User: The target is holo-[acyl-carrier-protein] synthase from Planctomycetota, and the site spans several helices and neighboring loops. The binder is an antibody Fv.

Target: MQVIGHGIDLVDVERIEDMLERHGTRFIERCFTVREQMYCESSPGSRSQRYAARFAAKEAVFKALGTGLVEGMAFSQIEVVREPDGRPWIQLQGRVSEVASNLGITQWQVSLSHIATHATASAIAQGAPPA

Starting design: VH: EVQLVESGGGLVQPGGSLRLSCAASGFTYNDYSTHWVRQAPGKGLEWVAKIRLDSGNTYYADSVKGRFTISADTSKNTAYLQMNSLRAEDTAVYYCSREFYVYIMALLYYWGQGTLVTVSS VL: DIQMTQSPSSLSASVGDRVTITCRASQDIGDDLAWYQQKPGKAPKLLIYSASTLQSGVPSRFSGSRSGTDFTLTISSLQPEDFATYYCQQEDASGLWTFGQGTKVEIK

The predicted pose of the binder on its target:
């Protein structure tokens, strides 16, 4: 089991607030899964920070893939899932899942954190690179 | 391999009807929209309609609203454009395209070859 | 409704020239603008998205920029294969799409 990639991202919460204001439901629906939306919307006081943290996690995943944007990839194909104990993990779908599989990625380690003004995430891709 | 193939174009008289098909292959998800974009001879691109495949929601340009209907059969990976009450100004090459998102931005990366519709007496 | 005003409608240029095409949005659309290239008899091809990001496989002589509601496509040194028509495109908040009217780049 090797580290295949590592990505980190820092997101300004104000940027996320601007995107929510300017684009509304299109931003939410195109970038976040229903389960992520339910979590973020459940806390009005942390709503923007929760979205920002998930946005940062998706950016971190793309950076860890190292391929740049590949056609057919979308943010909604990366889901930050919470375990009952609050531990986050990454579930991939669609084109993103295919790209990760082609790179030999079999598991992810993810960490998220935020303050009122910024959110950050780290993503580590692990697996066995193709011969 | 991703592919889009249009069919159903041809010659039709004013007031007539025609149904275009857009057969898709290599796509594994229905959360993207399929579009029709047309181009009259010697003219620019004109967006016509789209259907969001996961919801069935449809959207139309004003120039075709009430006359054209976009639909999809996801079990066949095919979208359709039913064109009724055709006019001479509907003469164009009709392209289908399928979008993908970058953040909130929808992009038309995948295009078919186009099918010609000629509306004349 | 968002209107896209593209200029010029056509231009003549020589191989090696720097070419600049503009597109103005009637309201603030952020960076949500794409550029397409179309050669005669072919489907359009995506060149640039998010105002300035080159699509994979697009030569580096193409660039895009934004100043407010003004968007610019630049070809730094025109090549024979670049003689084509170029379109800008946006999607409004209602999900309706608009292309600019196009700019035809012809051999001088």

How should I read the comparisons?

Model: Both the structures and the binding changes are computed, not measured. Each design mutates the incumbent, the best so far, and is compared with it. Numbering runs sequentially along each chain.

User: What comes of heavy-chain Y to A at position 29 and F to L at 100?

Model: Predicted affinity is lower, so the start stays. Neither version is placed reliably on the target, so contacts cannot say why.

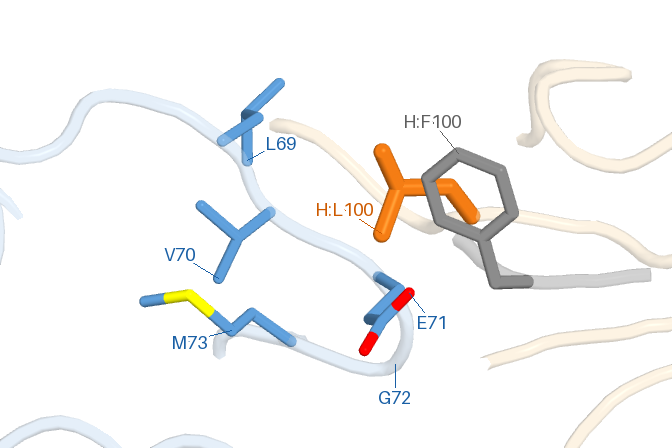
Heavy-chain F to L at 100 by target L69 to M73, with the old side chain gray, the new orange and the target blue. Dashes in these pictures mark polar contacts in a single prediction; the description keeps to bonds found in a majority of the models.

User: And heavy-chain Y to V at position 32, Y to S at 103, I to T at 104 and M to Y at 105?

Model: This design is also predicted to bind worse and is dropped, again without a dependable structure to interpret.

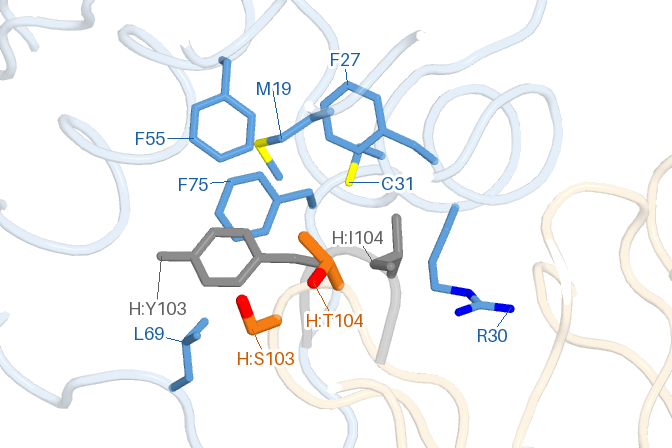
Heavy-chain Y to S at 103 and I to T at 104, by target F27, F55 and F75.

User: What about heavy-chain M to I at position 105, with light-chain I to W at 29, G to D at 30 and G to N at 95?

Model: Computed binding goes up, making this the incumbent. A defined pose appears, with light-chain W29 against target R26, plausibly because a broad ring suits arginine's flat end. The other new residues only graze the target, but no mutation can be credited alone.

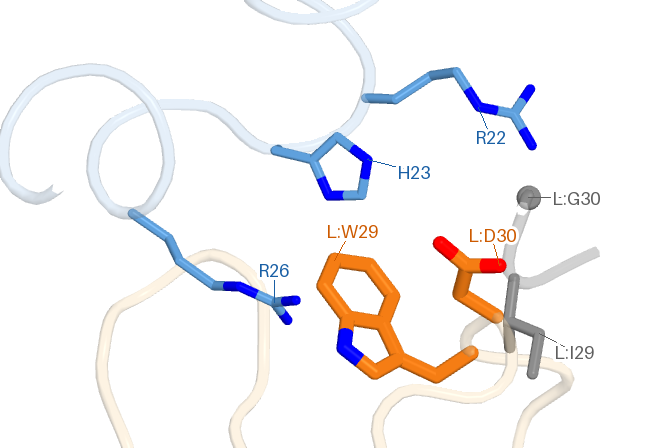
Light-chain I to W at 29 and G to D at 30, by target R22, H23 and R26.

User: Heavy-chain R to K at position 52, F to L at 100 and V to I at 102, plus light-chain A to T at 93?

Model: Predicted affinity is about level, and the incumbent stays. Heavy-chain K52 keeps arginine's hydrogen bond to the target E29 backbone, and light-chain T93 still meets target H23. Heavy-chain L100 loses target G72 while I102 gains target E71, so small changes may cancel.

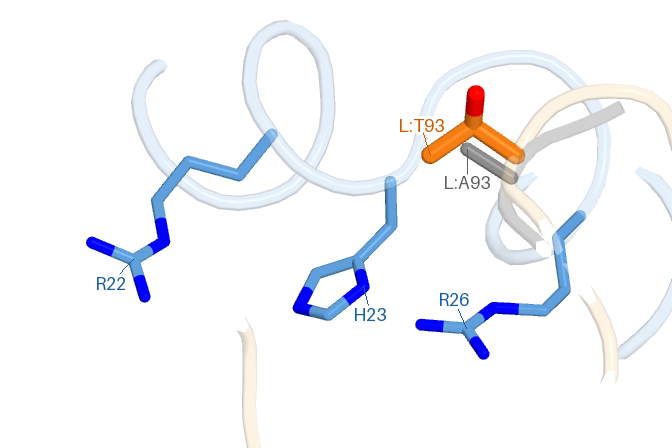
Light-chain A to T at 93, by target R22, H23 and R26.

User: How about heavy-chain V to L at position 102 and I to L at 104, with light-chain W to Q at 29 and N to H at 95?

Model: Computed binding goes down sharply, so none is kept. Light-chain W29's contact with target R26 disappears along with any reliable pose, leaving the cause unclear.

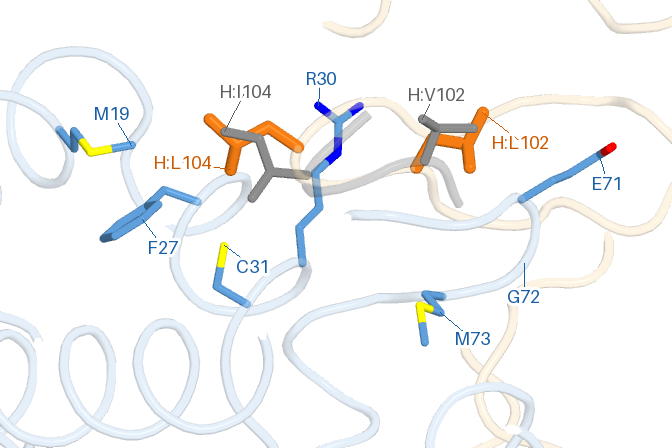
Heavy-chain V to L at 102 and I to L at 104, by target C31, E71 and M73.

User: And heavy-chain F to D at position 100, Y to Q at 101 and Y to V at 103, with light-chain E to Y at 91?

Model: It is predicted to bind far worse and is discarded. In the incumbent, those aromatics rest on the target's L69 to F75 stretch, and light-chain E91 forms a salt bridge with target R30. Losing either support could explain why the variant finds no settled placement.

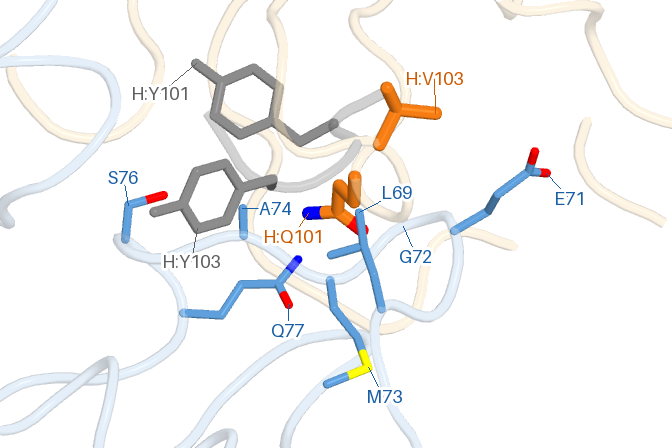
Heavy-chain Y to Q at 101 and Y to V at 103, laid onto the earlier pose by target L69, G72 and A74.

User: What about heavy-chain Y to G at position 103 and I to L at 104?

Model: Predicted affinity is higher, and both carry forward. Heavy-chain G103 gives up tyrosine's contacts with target E59 and L69, but pairs its backbone with target F75 as well as M73. Heavy-chain L104 keeps target C31 and reaches F55 and F75. Removing the ring may let leucine settle into this hydrophobic pocket.

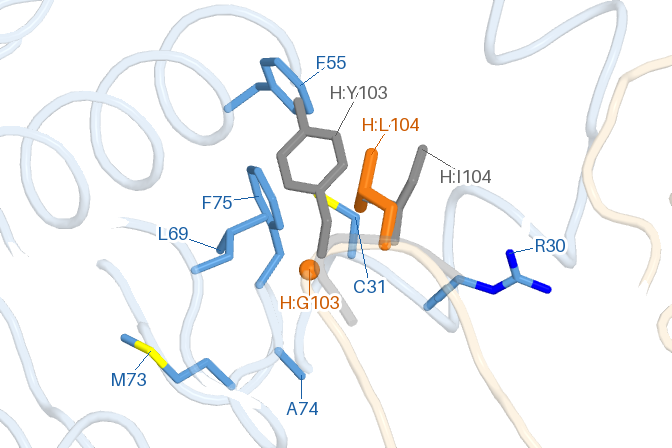
Heavy-chain Y to G at 103 and I to L at 104, by target C31, F55 and F75.

User: Heavy-chain F to T at position 100, Y to Q at 101 and Y to N at 109, plus light-chain A to R at 93?

Model: This design is predicted to bind far better and becomes the incumbent. Light-chain R93 keeps alanine's contacts and adds hydrogen bonds to target T25 and the E21 and R22 backbones, perhaps capping a helix end, where positive charge is welcome. Heavy-chain N109 newly bonds to target E71, and heavy-chain Q101 adds backbone pairing with target M73. Together these may outweigh the packing lost with heavy-chain F100.

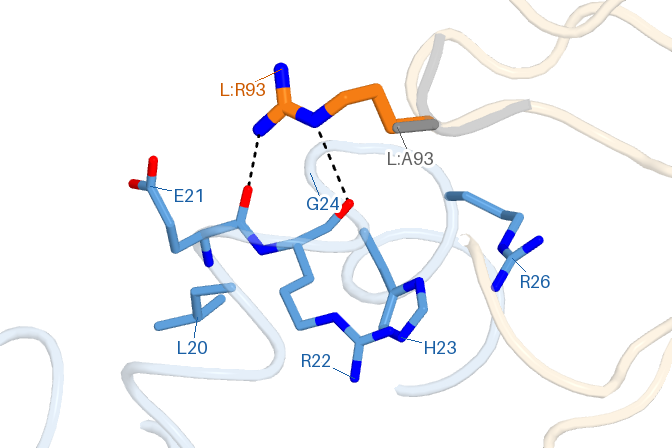
Light-chain A to R at 93, by target E21, R22 and H23.

User: And heavy-chain Y to F at position 29 with V to I at 102?

Model: Computed binding goes up, so both are kept. Their own contacts explain little: heavy-chain F29 leaves target G94 and R95, while heavy-chain I102 meets target L69 and E71 as valine does. The benefit may lie in new hydrogen bonds from heavy-chain Q101 and Y110 to target R30's backbone and E71, respectively.

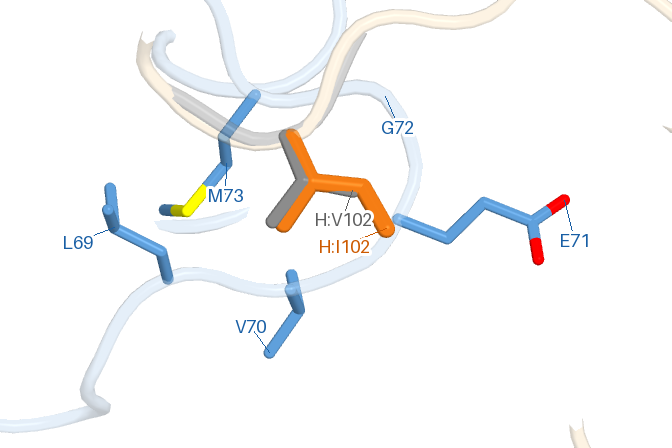
Heavy-chain V to I at 102, by target L69 and E71.

User: What comes of heavy-chain G to F at position 103 and light-chain D to W at 32?

Model: Predicted affinity is much lower, and the incumbent holds. Heavy-chain F103 enters the hydrophobic pocket but loses glycine's backbone bond to target M73. Light-chain W32 trades salt bridges with target R26 and R30 for packing, probably a poor exchange on a positive patch.

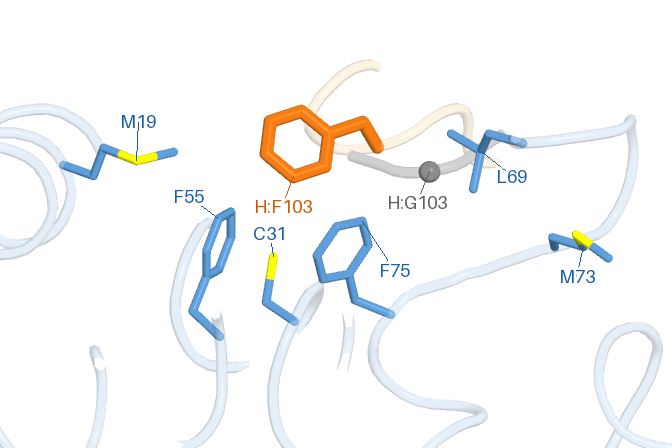
Heavy-chain G to F at 103, by target M19, C31, F55 and F75.

User: Heavy-chain R to N at position 52, I to R at 102, A to Y at 106 and Y to N at 110?

Model: Computed binding goes down steeply, so these are dropped. The shorter asparagines lose heavy-chain R52's salt bridge to target E29 and heavy-chain Y110's bond to target E71. Heavy-chain R102 preserves packing and Y106 engages target R30, apparently without compensating.

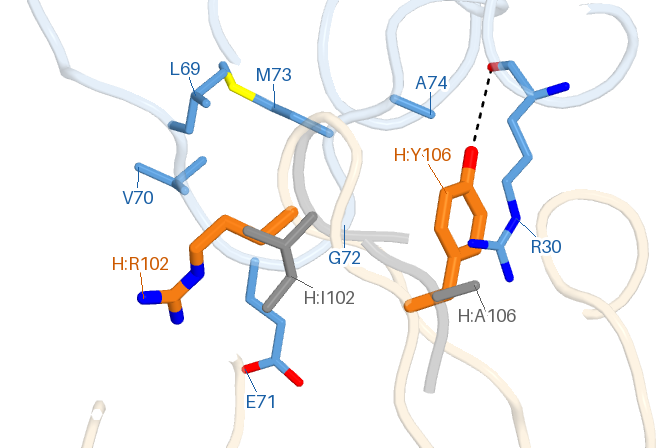
Heavy-chain I to R at 102 and A to Y at 106, by target R30, L69 and E71.

User: How about heavy-chain D to N at position 54, I to V at 102, L to F at 104 and Y to F at 110?

Model: The design is predicted to bind much worse and is set aside. Heavy-chain F104 leaves target C31, F55 and F75 for H23 and R26, suggesting it fits the pocket poorly. Heavy-chain F110 also lacks the hydroxyl that bonds to target E71.

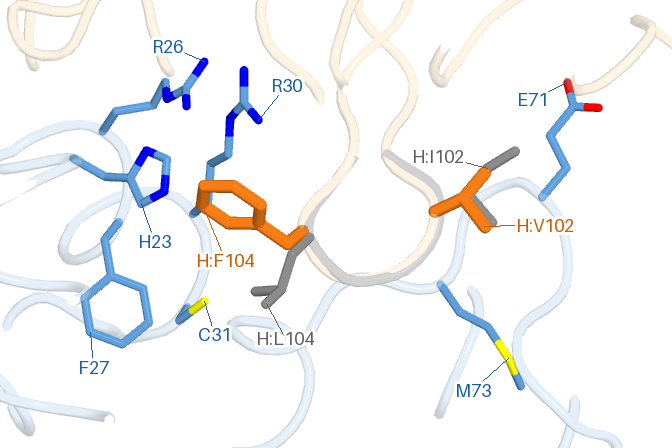
Heavy-chain L to F at 104 and I to V at 102, by target H23, F27 and E71.

User: And heavy-chain D to F at position 31, with light-chain D to E at 32, D to N at 92 and R to K at 93?

Model: Computed binding hardly moves, leaving the incumbent in place. Light-chain E32 preserves the salt bridges to target R26 and R30, and light-chain K93 bonds to target E21 but not R22. New packing of heavy-chain F31 against target G94 and E98 may offset the losses.

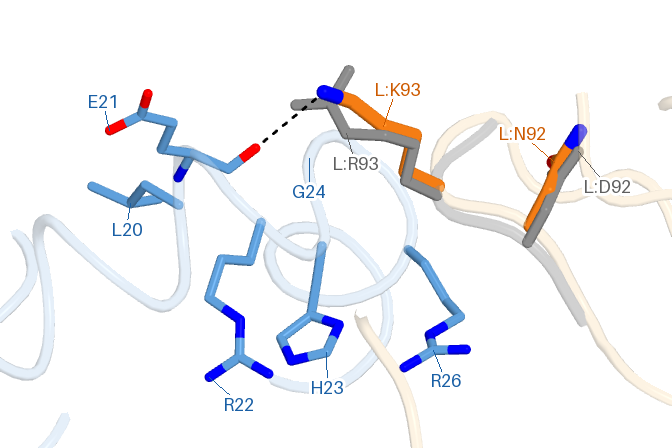
Light-chain D to N at 92 and R to K at 93, by target E21, H23 and R26.

User: What about heavy-chain Q to Y at position 101 with light-chain R to K at 93?

Model: Predicted affinity is lower, so neither stays. Heavy-chain Y101 loses glutamine's bond to the target R30 backbone, and here lysine bonds to neither target E21 nor R22. Either loss could matter.

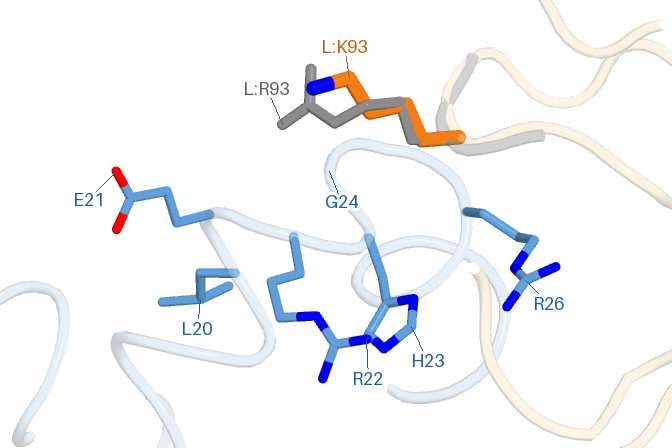
Light-chain R to K at 93, by target E21, R22 and H23.

User: Heavy-chain A to Q at position 106 and light-chain W to E at 29?

Model: This pair is predicted to bind worse and is not kept. Heavy-chain Q106 bonds to target R30, and light-chain E29 swaps tryptophan's hold on target R22 for a salt bridge with R26. Losses elsewhere, including heavy-chain R52's salt bridge to target E29, may outweigh those gains.

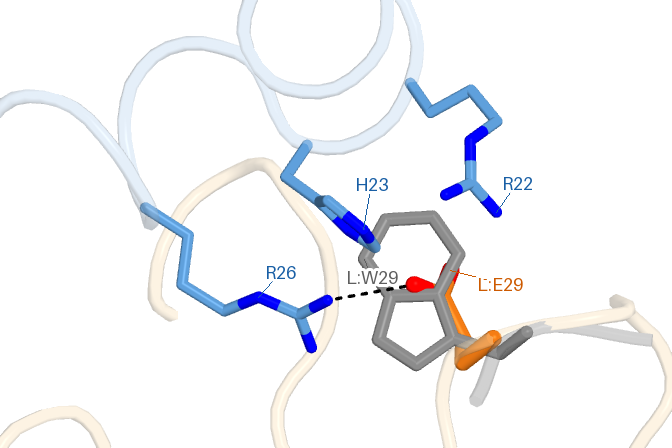
Light-chain W to E at 29, by target R22, H23 and R26.

User: Which design is best overall?

Model: The incumbent, predicted to bind far better than the start. It carries heavy-chain F29, T100, Q101, I102, G103, L104, I105 and N109, with light-chain W29, D30, R93 and N95.

Final design: VH: EVQLVESGGGLVQPGGSLRLSCAASGFTFNDYSTHWVRQAPGKGLEWVAKIRLDSGNTYYADSVKGRFTISADTSKNTAYLQMNSLRAEDTAVYYCSRETQIGLIALLNYWGQGTLVTVSS VL: DIQMTQSPSSLSASVGDRVTITCRASQDWDDDLAWYQQKPGKAPKLLIYSASTLQSGVPSRFSGSRSGTDFTLTISSLQPEDFATYYCQQEDRSNLWTFGQGTKVEIK

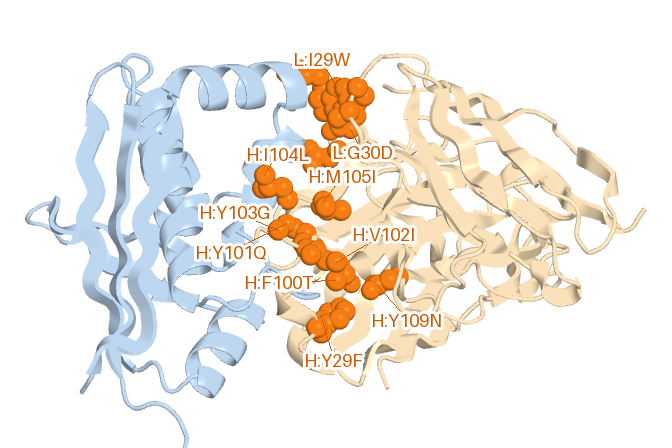
The final complex, target pale blue and binder pale orange, with mutated side chains as orange spheres.

User: What does this target want from a binder?

Model: The predictions favor heavy-chain Q101 and G103 pairing with the target's G72 and M73 backbone, and heavy-chain L104 filling the pocket of target F27, C31, F55 and F75. They favor acidic light-chain residues at 30, 32 and 91 facing target R26 and R30, with light-chain W29 and R93 at the helix end around target R22. Heavy-chain R52 supplies positive charge for target E29, and heavy-chain R98, N109 and Y110 supply partners for target E71.

They disfavor phenylalanine at heavy-chain 103 or 104, and trading salt bridges for aromatic bulk. Because every design combines mutations, these single-position preferences remain inferences.